# Minibinder substitutions against ribosome-recycling factor

The target is bacterial ribosome-recycling factor, which helps disassemble the ribosome after translation ends. The binding site spans strands, loops and a stretch of helix, and presents tyrosine and tryptophan rings among mostly polar neighbours.

Target sequence: MLEDALKDLKENQAKAIEAFKKELSRVRTGRANLAVLEPVRVTYYGSKVPLNQVASLAVQDARLIVVKPWDRSLIPEIEKAVNMAEIGLTPQSDGEVVRLPVPALTEERRKELVKSTRKMAEDARVRLRNIRRESNEFIKELKDASEISEDDMKRGLDRVQKETDEAIKSVDAIQAAKEKEILEV

Starting binder, a helical miniprotein of 93 residues: SEELRRLKEELRRIFEQYLAGEISEEEMEELIDELHAKVVALGHRVFAEGTEEEQEEAHGLLRIVMYHIQFLQGQITLEELEAAHNAFFERFQ

The two are predicted to dock like this:
Amino acid sequence: MLEDALKDLKENQAKAIEAFKKELSRVRTGRANLAVLEPVRVTYYGSKVPLNQVASLAVQDARLIVVKPWDRSLIPEIEKAVNMAEIGLTPQSDGEVVRLPVPALTEERRKELVKSTRKMAEDARVRLRNIRRESNEFIKELKDASEISEDDMKRGLDRVQKETDEAIKSVDAIQAAKEKEILEV
Amino acid sequence: SEELRRLKEELRRIFEQYLAGEISEEEMEELIDELHAKVVALGHRVFAEGTEEEQEEAHGLLRIVMYHIQFLQGQITLEELEAAHNAFFERFQ
């Protein structure tokens, strides 16, 4: 009974933290990431293929992706495919590689993203506090129904608080890492 | 280059089996899809570490695999595929 309630607490906390991580993953930080190239499809011998099947992809630095085609004759098709994918990157070719500079965020845009990140984190903390309240209410109901002792209830409430504190620390750490990523130029 | 040789022979075997009627178009499609994945993986290694000669051969191998895919999609004829196949193996014995 009590252990089932604590198990449900941890599962609900994990879901809340995972939802928060998922929301944050949609926030683009202006840093180079090969995942942005996932929608790029290159016409190669009559078929549209993912870019990584005809080129080597590398993050050269925080704001630069380098695409080295296995066949230099593909450079025009790669440039066309990047433009068609509408991913906000402008290809620059030197005849051997295609460079994709990732634009720096403006200061105004960075402030907006930090503010949005803070809201997402606060929403996650609200969800964790609601989970704490529901778990505490359930444990008190178990005691009122004589399913657990008063000592069991006190231990359960203490463990709910401890687990909630740890979950909130996780949200704080995830938020701090994301804000640092956004604010780095 | 031993991996290049093995993948070339795998392609030759698949096509010969198809021409002989030993495998269906559906079976050939499955085998070619598997081979395509191996050739892409080889490409990443060869273009990182291989010689220029190995790179040219690996690119040629990818190209002929794509011709087989085009045939299976109905975009080129068997005669066109056979010509490309023979040209590839003549060049990269």

Helix 2 of the binder meets target Asn52, Gln53 and Trp70, while helix 3 lies against target Tyr44, Tyr45, Trp70 and Asp71. The structures here are computed rather than measured, so every effect on binding is a prediction. Each round makes a substitution in the incumbent, the best design so far, and is judged against it.

## Round 1: Leu62Gln

Swap in Leu62Gln and the design ends up a weaker predicted binder. In the incumbent, Leu62 on helix 3 rests against the rings of target Tyr44 and Trp70. With glutamine there, the complex cannot be modelled reliably. A polar amide is presumably a poor replacement for a hydrocarbon side chain on this aromatic surface. Leucine stays.

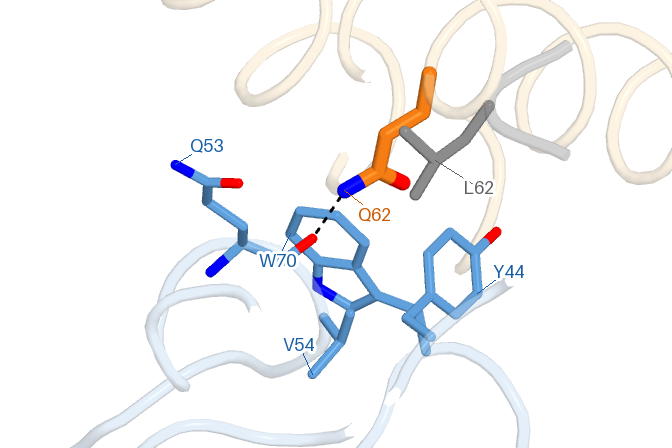
Leu62Gln, with the old side chain in gray, the new one in orange, and target Tyr44, Gln53, Val54 and Trp70 in blue. Dashes in these pictures mark polar contacts in a single prediction; some don't hold up in repeat predictions, and the text doesn't count them.

## Round 2: Leu62Phe

Introducing Leu62Phe into the binder lowers its predicted affinity for the target. Phenylalanine is hydrophobic like leucine, yet the packing against target Tyr44 and Trp70 gives way to an uncertain binding geometry. Together with the glutamine result, this suggests that the position depends on shape as well as hydrophobicity, and that a rigid ring is too bulky. The starting design remains the incumbent.

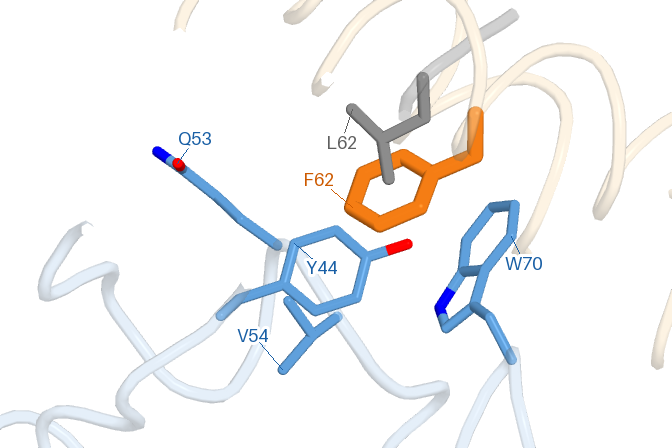
Leu62Phe beside target Tyr44, Gln53, Val54 and Trp70.

## Round 3: Val40Gln

Val40Gln seems to hurt binding in the model. Binder Val40, on helix 2, sits against target Gln53. Glutamine could in principle hydrogen-bond with that neighbour, but the variant has no dependable placement on the target. A compact nonpolar group may fit here better than a long, flexible one, even though its partner is polar. Valine is kept.

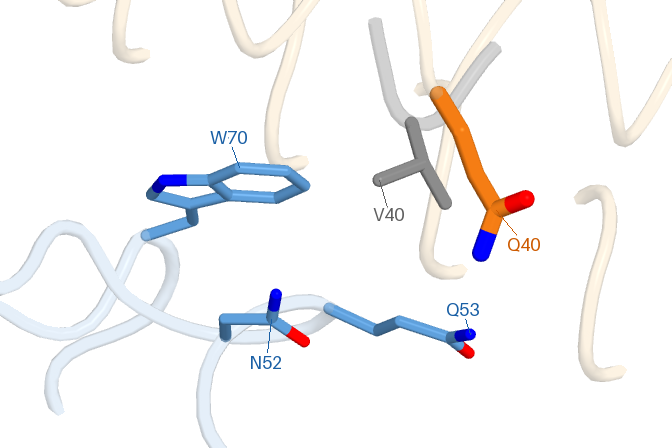
Val40Gln with target Asn52, Gln53 and Trp70.

## Round 4: His44Arg

The computed reading of His44Arg is a probable loss in affinity. His44, on binder helix 2, hydrogen-bonds to the backbone of target Asn52 and leans on target Trp70. Arginine's contacts are unclear because the modelled complex is unreliable. Its longer reach plausibly prevents it from combining the backbone bond with ring packing as histidine does. The substitution is dropped.

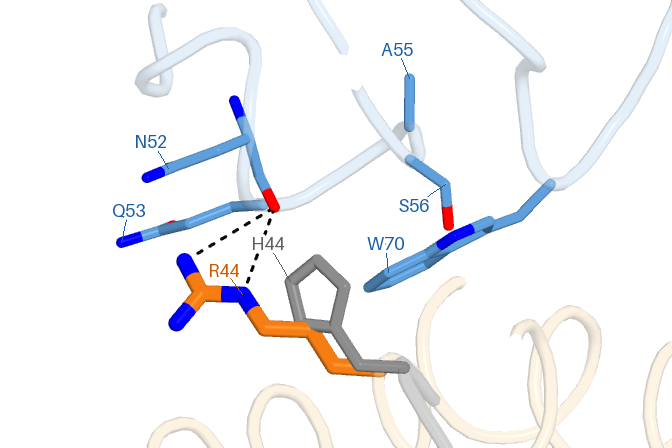
His44Arg among target Asn52, Gln53, Ala55, Ser56 and Trp70.

## Round 5: Tyr67Val

With Tyr67Val swapped in, the design is predicted to bind more strongly. Binder position 67, on helix 3, packs against target Tyr45 both before and after, so the contacts alone do not explain the gain. One possibility is that the smaller valine accommodates the target ring more comfortably. Tyr67Val is carried forward in the new incumbent.

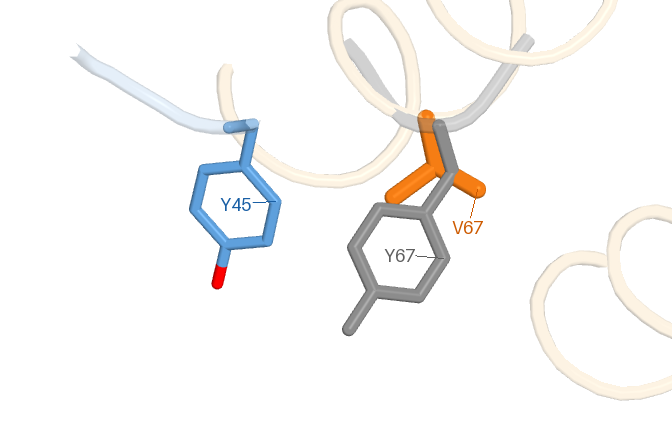
Tyr67Val next to target Tyr45.

## Round 6: Gln75Phe

Introducing Gln75Phe sharply lowers the expected affinity. Gln75 lies in a binder loop and only grazes target Tyr45, Gly46 and Ser47, and the phenylalanine variant yields no trustworthy complex. Such light contact hardly accounts for so large a loss. A bulky ring without hydrogen-bonding groups may suit this turn of the target poorly, or may disturb the binder's own loop. Glutamine stays.

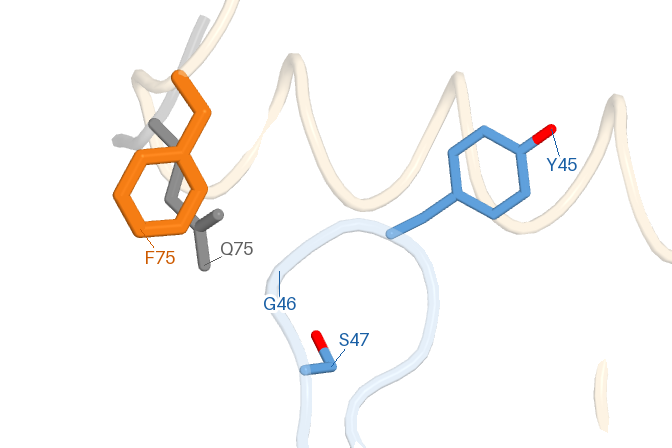
Gln75Phe with target Tyr45, Gly46 and Ser47.

## Round 7: Phe47Ser

Phe47Ser seems to matter little for predicted binding. On binder helix 2, Phe47 packs against target Trp70, whereas serine hydrogen-bonds to it. Binder His59 also gains packing on Trp70 and a hydrogen bond to its backbone, while giving up packing on target Asp71, and binder His44 stops packing against target Asn52. These gains and losses may roughly cancel. The incumbent keeps Phe47.

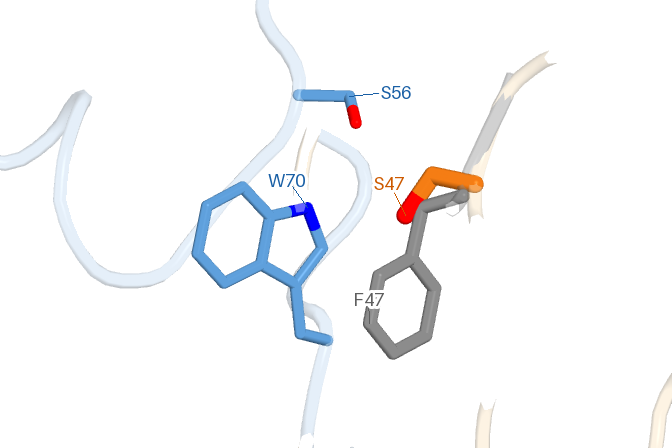
Phe47Ser beside target Ser56 and Trp70.

## Round 8: Phe92Tyr

The prediction for Phe92Tyr is probably no real difference. Position 92 is on binder helix 4, and neither ring makes lasting contact with the target. The added hydroxyl therefore has no evident partner across the interface, which is consistent with the neutral result. The substitution is not carried forward.

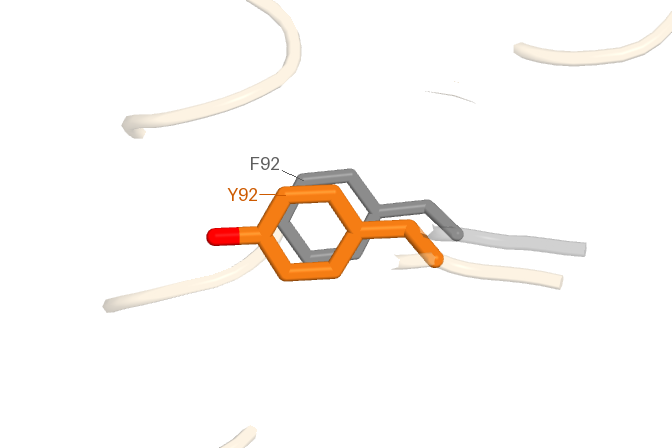
Phe92Tyr, with no target residue near enough to be drawn.

## Round 9: Leu62Gln

Swap Leu62Gln into the incumbent that now carries Val67, and it ends up a far weaker predicted binder. Leucine still contacts target Tyr44 and Trp70 in this background, and glutamine again leaves the binding geometry unresolved. The change at position 67 apparently does nothing to relieve the need for nonpolar packing here. Leu62 is retained.

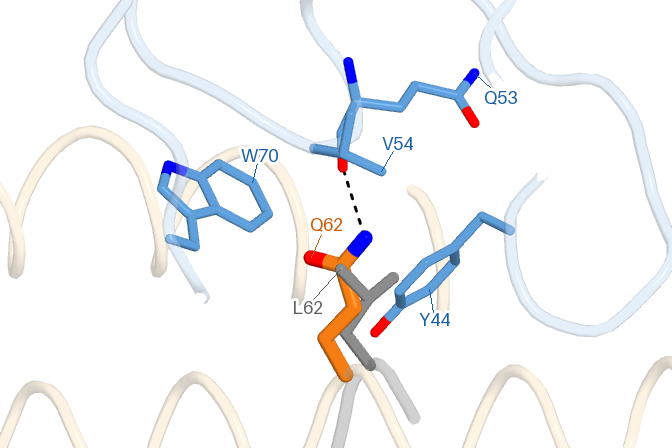
Leu62Gln near target Tyr44, Gln53, Val54 and Trp70.

## Round 10: Leu62Phe

Introducing Leu62Phe into the same incumbent greatly lowers its modelled affinity. As in round 2, no convincing arrangement replaces leucine's fit against target Tyr44 and Trp70. Both a polar and a larger aromatic side chain lose in both backgrounds, supporting the inference that this spot favors a medium-sized aliphatic group. The incumbent is unchanged.

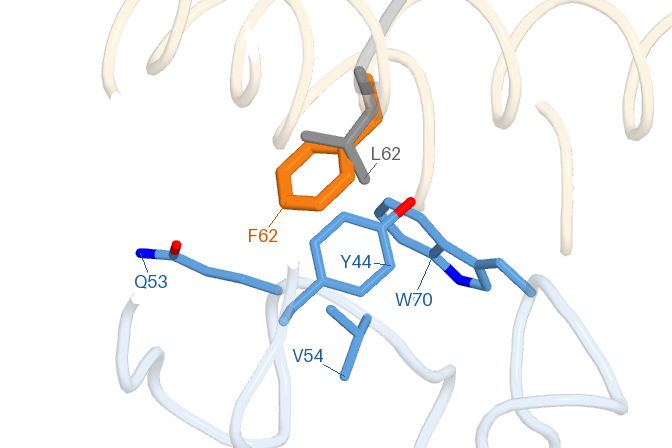
Leu62Phe near target Tyr44, Gln53, Val54 and Trp70.

## Round 11: Val40Lys

Val40Lys appears to hurt predicted binding badly. It replaces the valine that meets target Gln53 with a long, positively charged side chain, and the binder can no longer be placed with confidence. Lysine and glutamine are both longer and more polar than valine, so crowding or the cost of shedding water could explain both losses. Val40 stays.

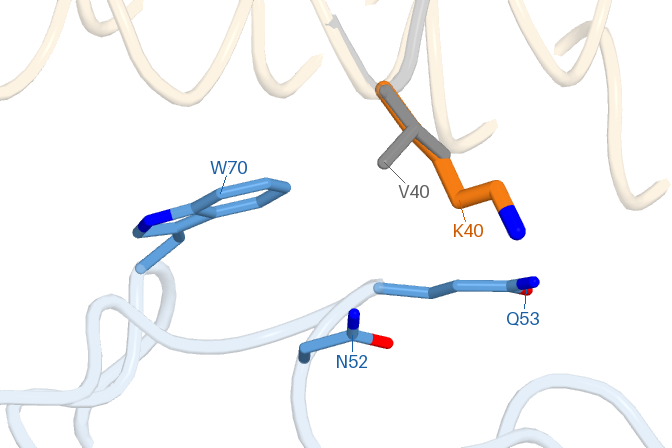
Val40Lys laid onto the earlier design's pose, with target Asn52, Gln53 and Trp70.

## Round 12: Gln70Val

Gln70Val reads as a probable loss in computed affinity. Binder Gln70, on helix 3, packs against target Tyr45 and hydrogen-bonds to its backbone. Valine merely brushes target Tyr45, Gly46 and Ser47, and binder His44 also loses its packing on target Asn52. The likely cause is that valine has neither the reach nor the polar tip of glutamine. The incumbent keeps Gln70.

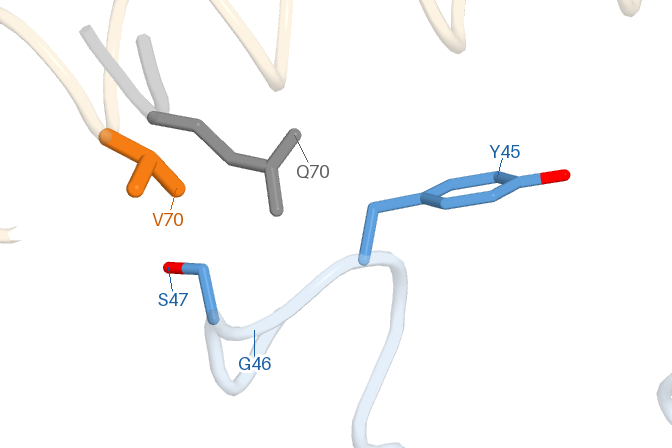
Gln70Val with target Tyr45, Gly46 and Ser47.

## Round 13: Phe47Ile

Swap in Phe47Ile and the design is expected to bind much more weakly. Phenylalanine lies against target Trp70, while the isoleucine variant gives no reliable model of the interface. Because serine is tolerated here, loss of the ring cannot be the whole explanation. Isoleucine's branched shape may fit poorly beside the tryptophan, with no compensating hydrogen bond on offer. Phe47 remains.

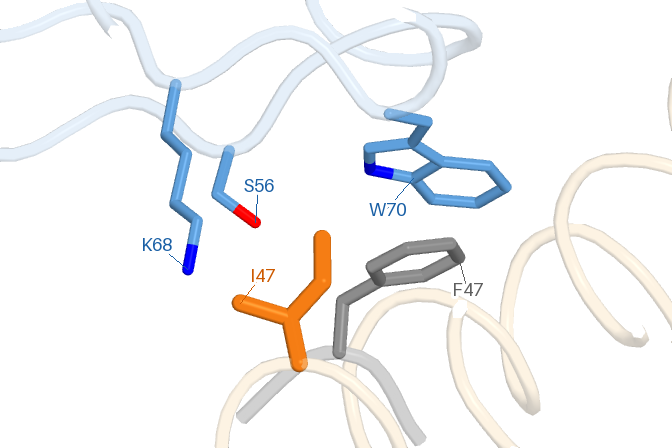
Phe47Ile beside target Ser56, Lys68 and Trp70.

## Round 14: Val67Leu

Introducing Val67Leu lowers the binder's predicted affinity. Valine packs against target Tyr45, but leucine, although larger, makes only a glancing contact with it. Valine outperforms both tyrosine and leucine here, which suggests that its short side chain, branched close to the backbone, puts nonpolar surface where the target ring can use it. Val67 is kept.

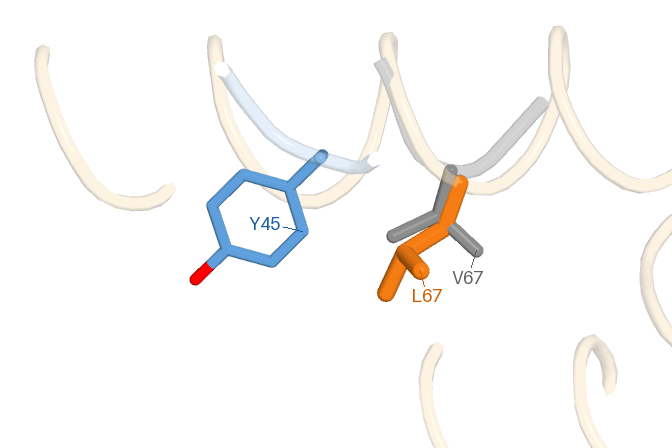
Val67Leu next to target Tyr45.

## Round 15: His59Val

The modelled verdict on His59Val is a probable large gain in affinity. His59, on binder helix 3, hydrogen-bonds to target Tyr44 and Asp71 and packs against the latter. Valine gives up those bonds and packs against target Trp70 and Asp71. Meanwhile binder Arg63 forms a salt bridge with Asp71, and binder His44 loses its packing on target Asn52.

A reasonable inference is that valine covers the tryptophan while freeing the aspartate for a charged partner, and that this outweighs histidine's hydrogen bonds. His59Val joins Tyr67Val in the incumbent.

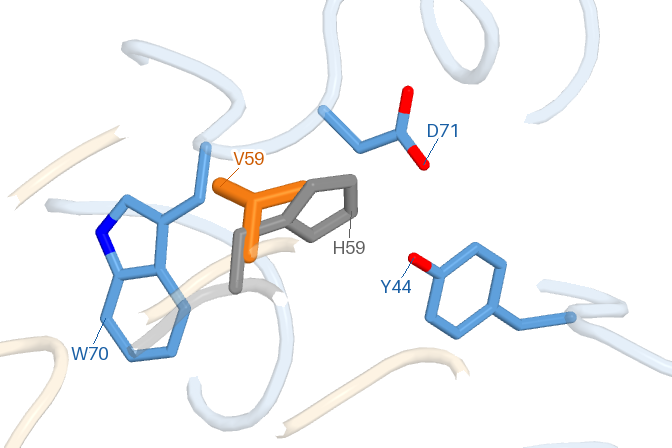
His59Val with target Tyr44, Trp70 and Asp71.

## Round 16: Ala58Tyr

Ala58Tyr seems to leave predicted binding about the same. Ala58, on binder helix 3, has no persistent contact with the target, whereas tyrosine reaches target Trp70. However, binder Val59 and Leu62 both lose their packing on that tryptophan, so the new ring appears to displace existing contacts for no net benefit. Alanine stays.

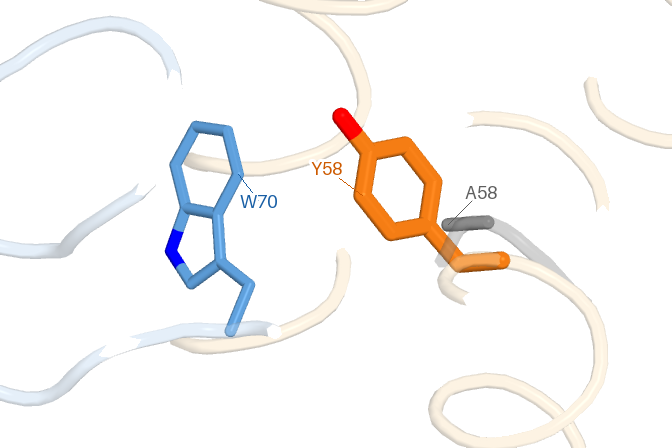
Ala58Tyr beside target Trp70.

## The resulting design

The best design overall is Tyr67Val+His59Val, which has a confidently modelled interface and is predicted to bind far better than the start.

Final sequence: SEELRRLKEELRRIFEQYLAGEISEEEMEELIDELHAKVVALGHRVFAEGTEEEQEEAVGLLRIVMVHIQFLQGQITLEELEAAHNAFFERFQ

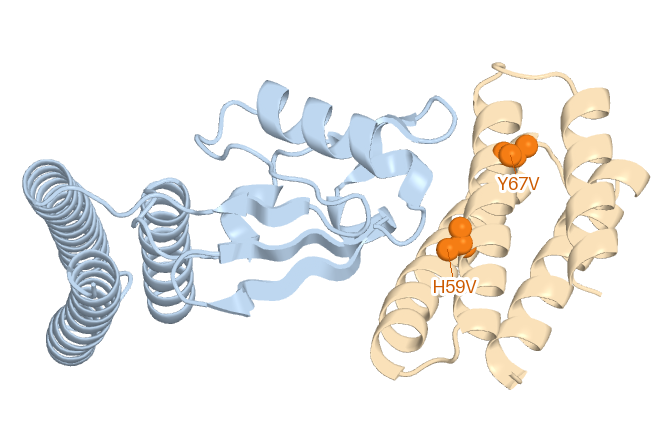
The whole final complex, with the target in pale blue, the binder in pale orange and the side chains of Tyr67Val+His59Val as orange spheres.

## What this target wants from a binder

The predictions favor closely fitted nonpolar side chains along binder helix 3, facing the target's aromatic rings. Val59 meets target Trp70, Leu62 meets Tyr44 and Trp70, and Val67 meets Tyr45. Binder Met66 covers both tyrosines, and Arg63 packs against Tyr45 while pairing its charge with target Asp71, although neither of these binder positions is varied here.

On binder helix 2, the models favor a compact Val40 against target Gln53, and His44 linking the target's Asn52 backbone with Trp70. Binder position 47 can engage that tryptophan through either a phenylalanine ring or a serine hydroxyl.

Binder glutamines line the target turn from Tyr45 to Ser47. In the final model, Gln70 packs against Tyr45, though its earlier backbone bond is not seen, while Gln73 hydrogen-bonds to Ser47 and Gln75 to the Gly46 backbone.

The predictions argue against long polar side chains at binder position 40, arginine at 44, isoleucine at 47, glutamine or phenylalanine at 62, valine at 70 and phenylalanine at 75. They also prefer valine to histidine at 59, and to tyrosine or leucine at 67. Added bulk brings no predicted gain at any position tried, so close fit appears to matter more than size against this target.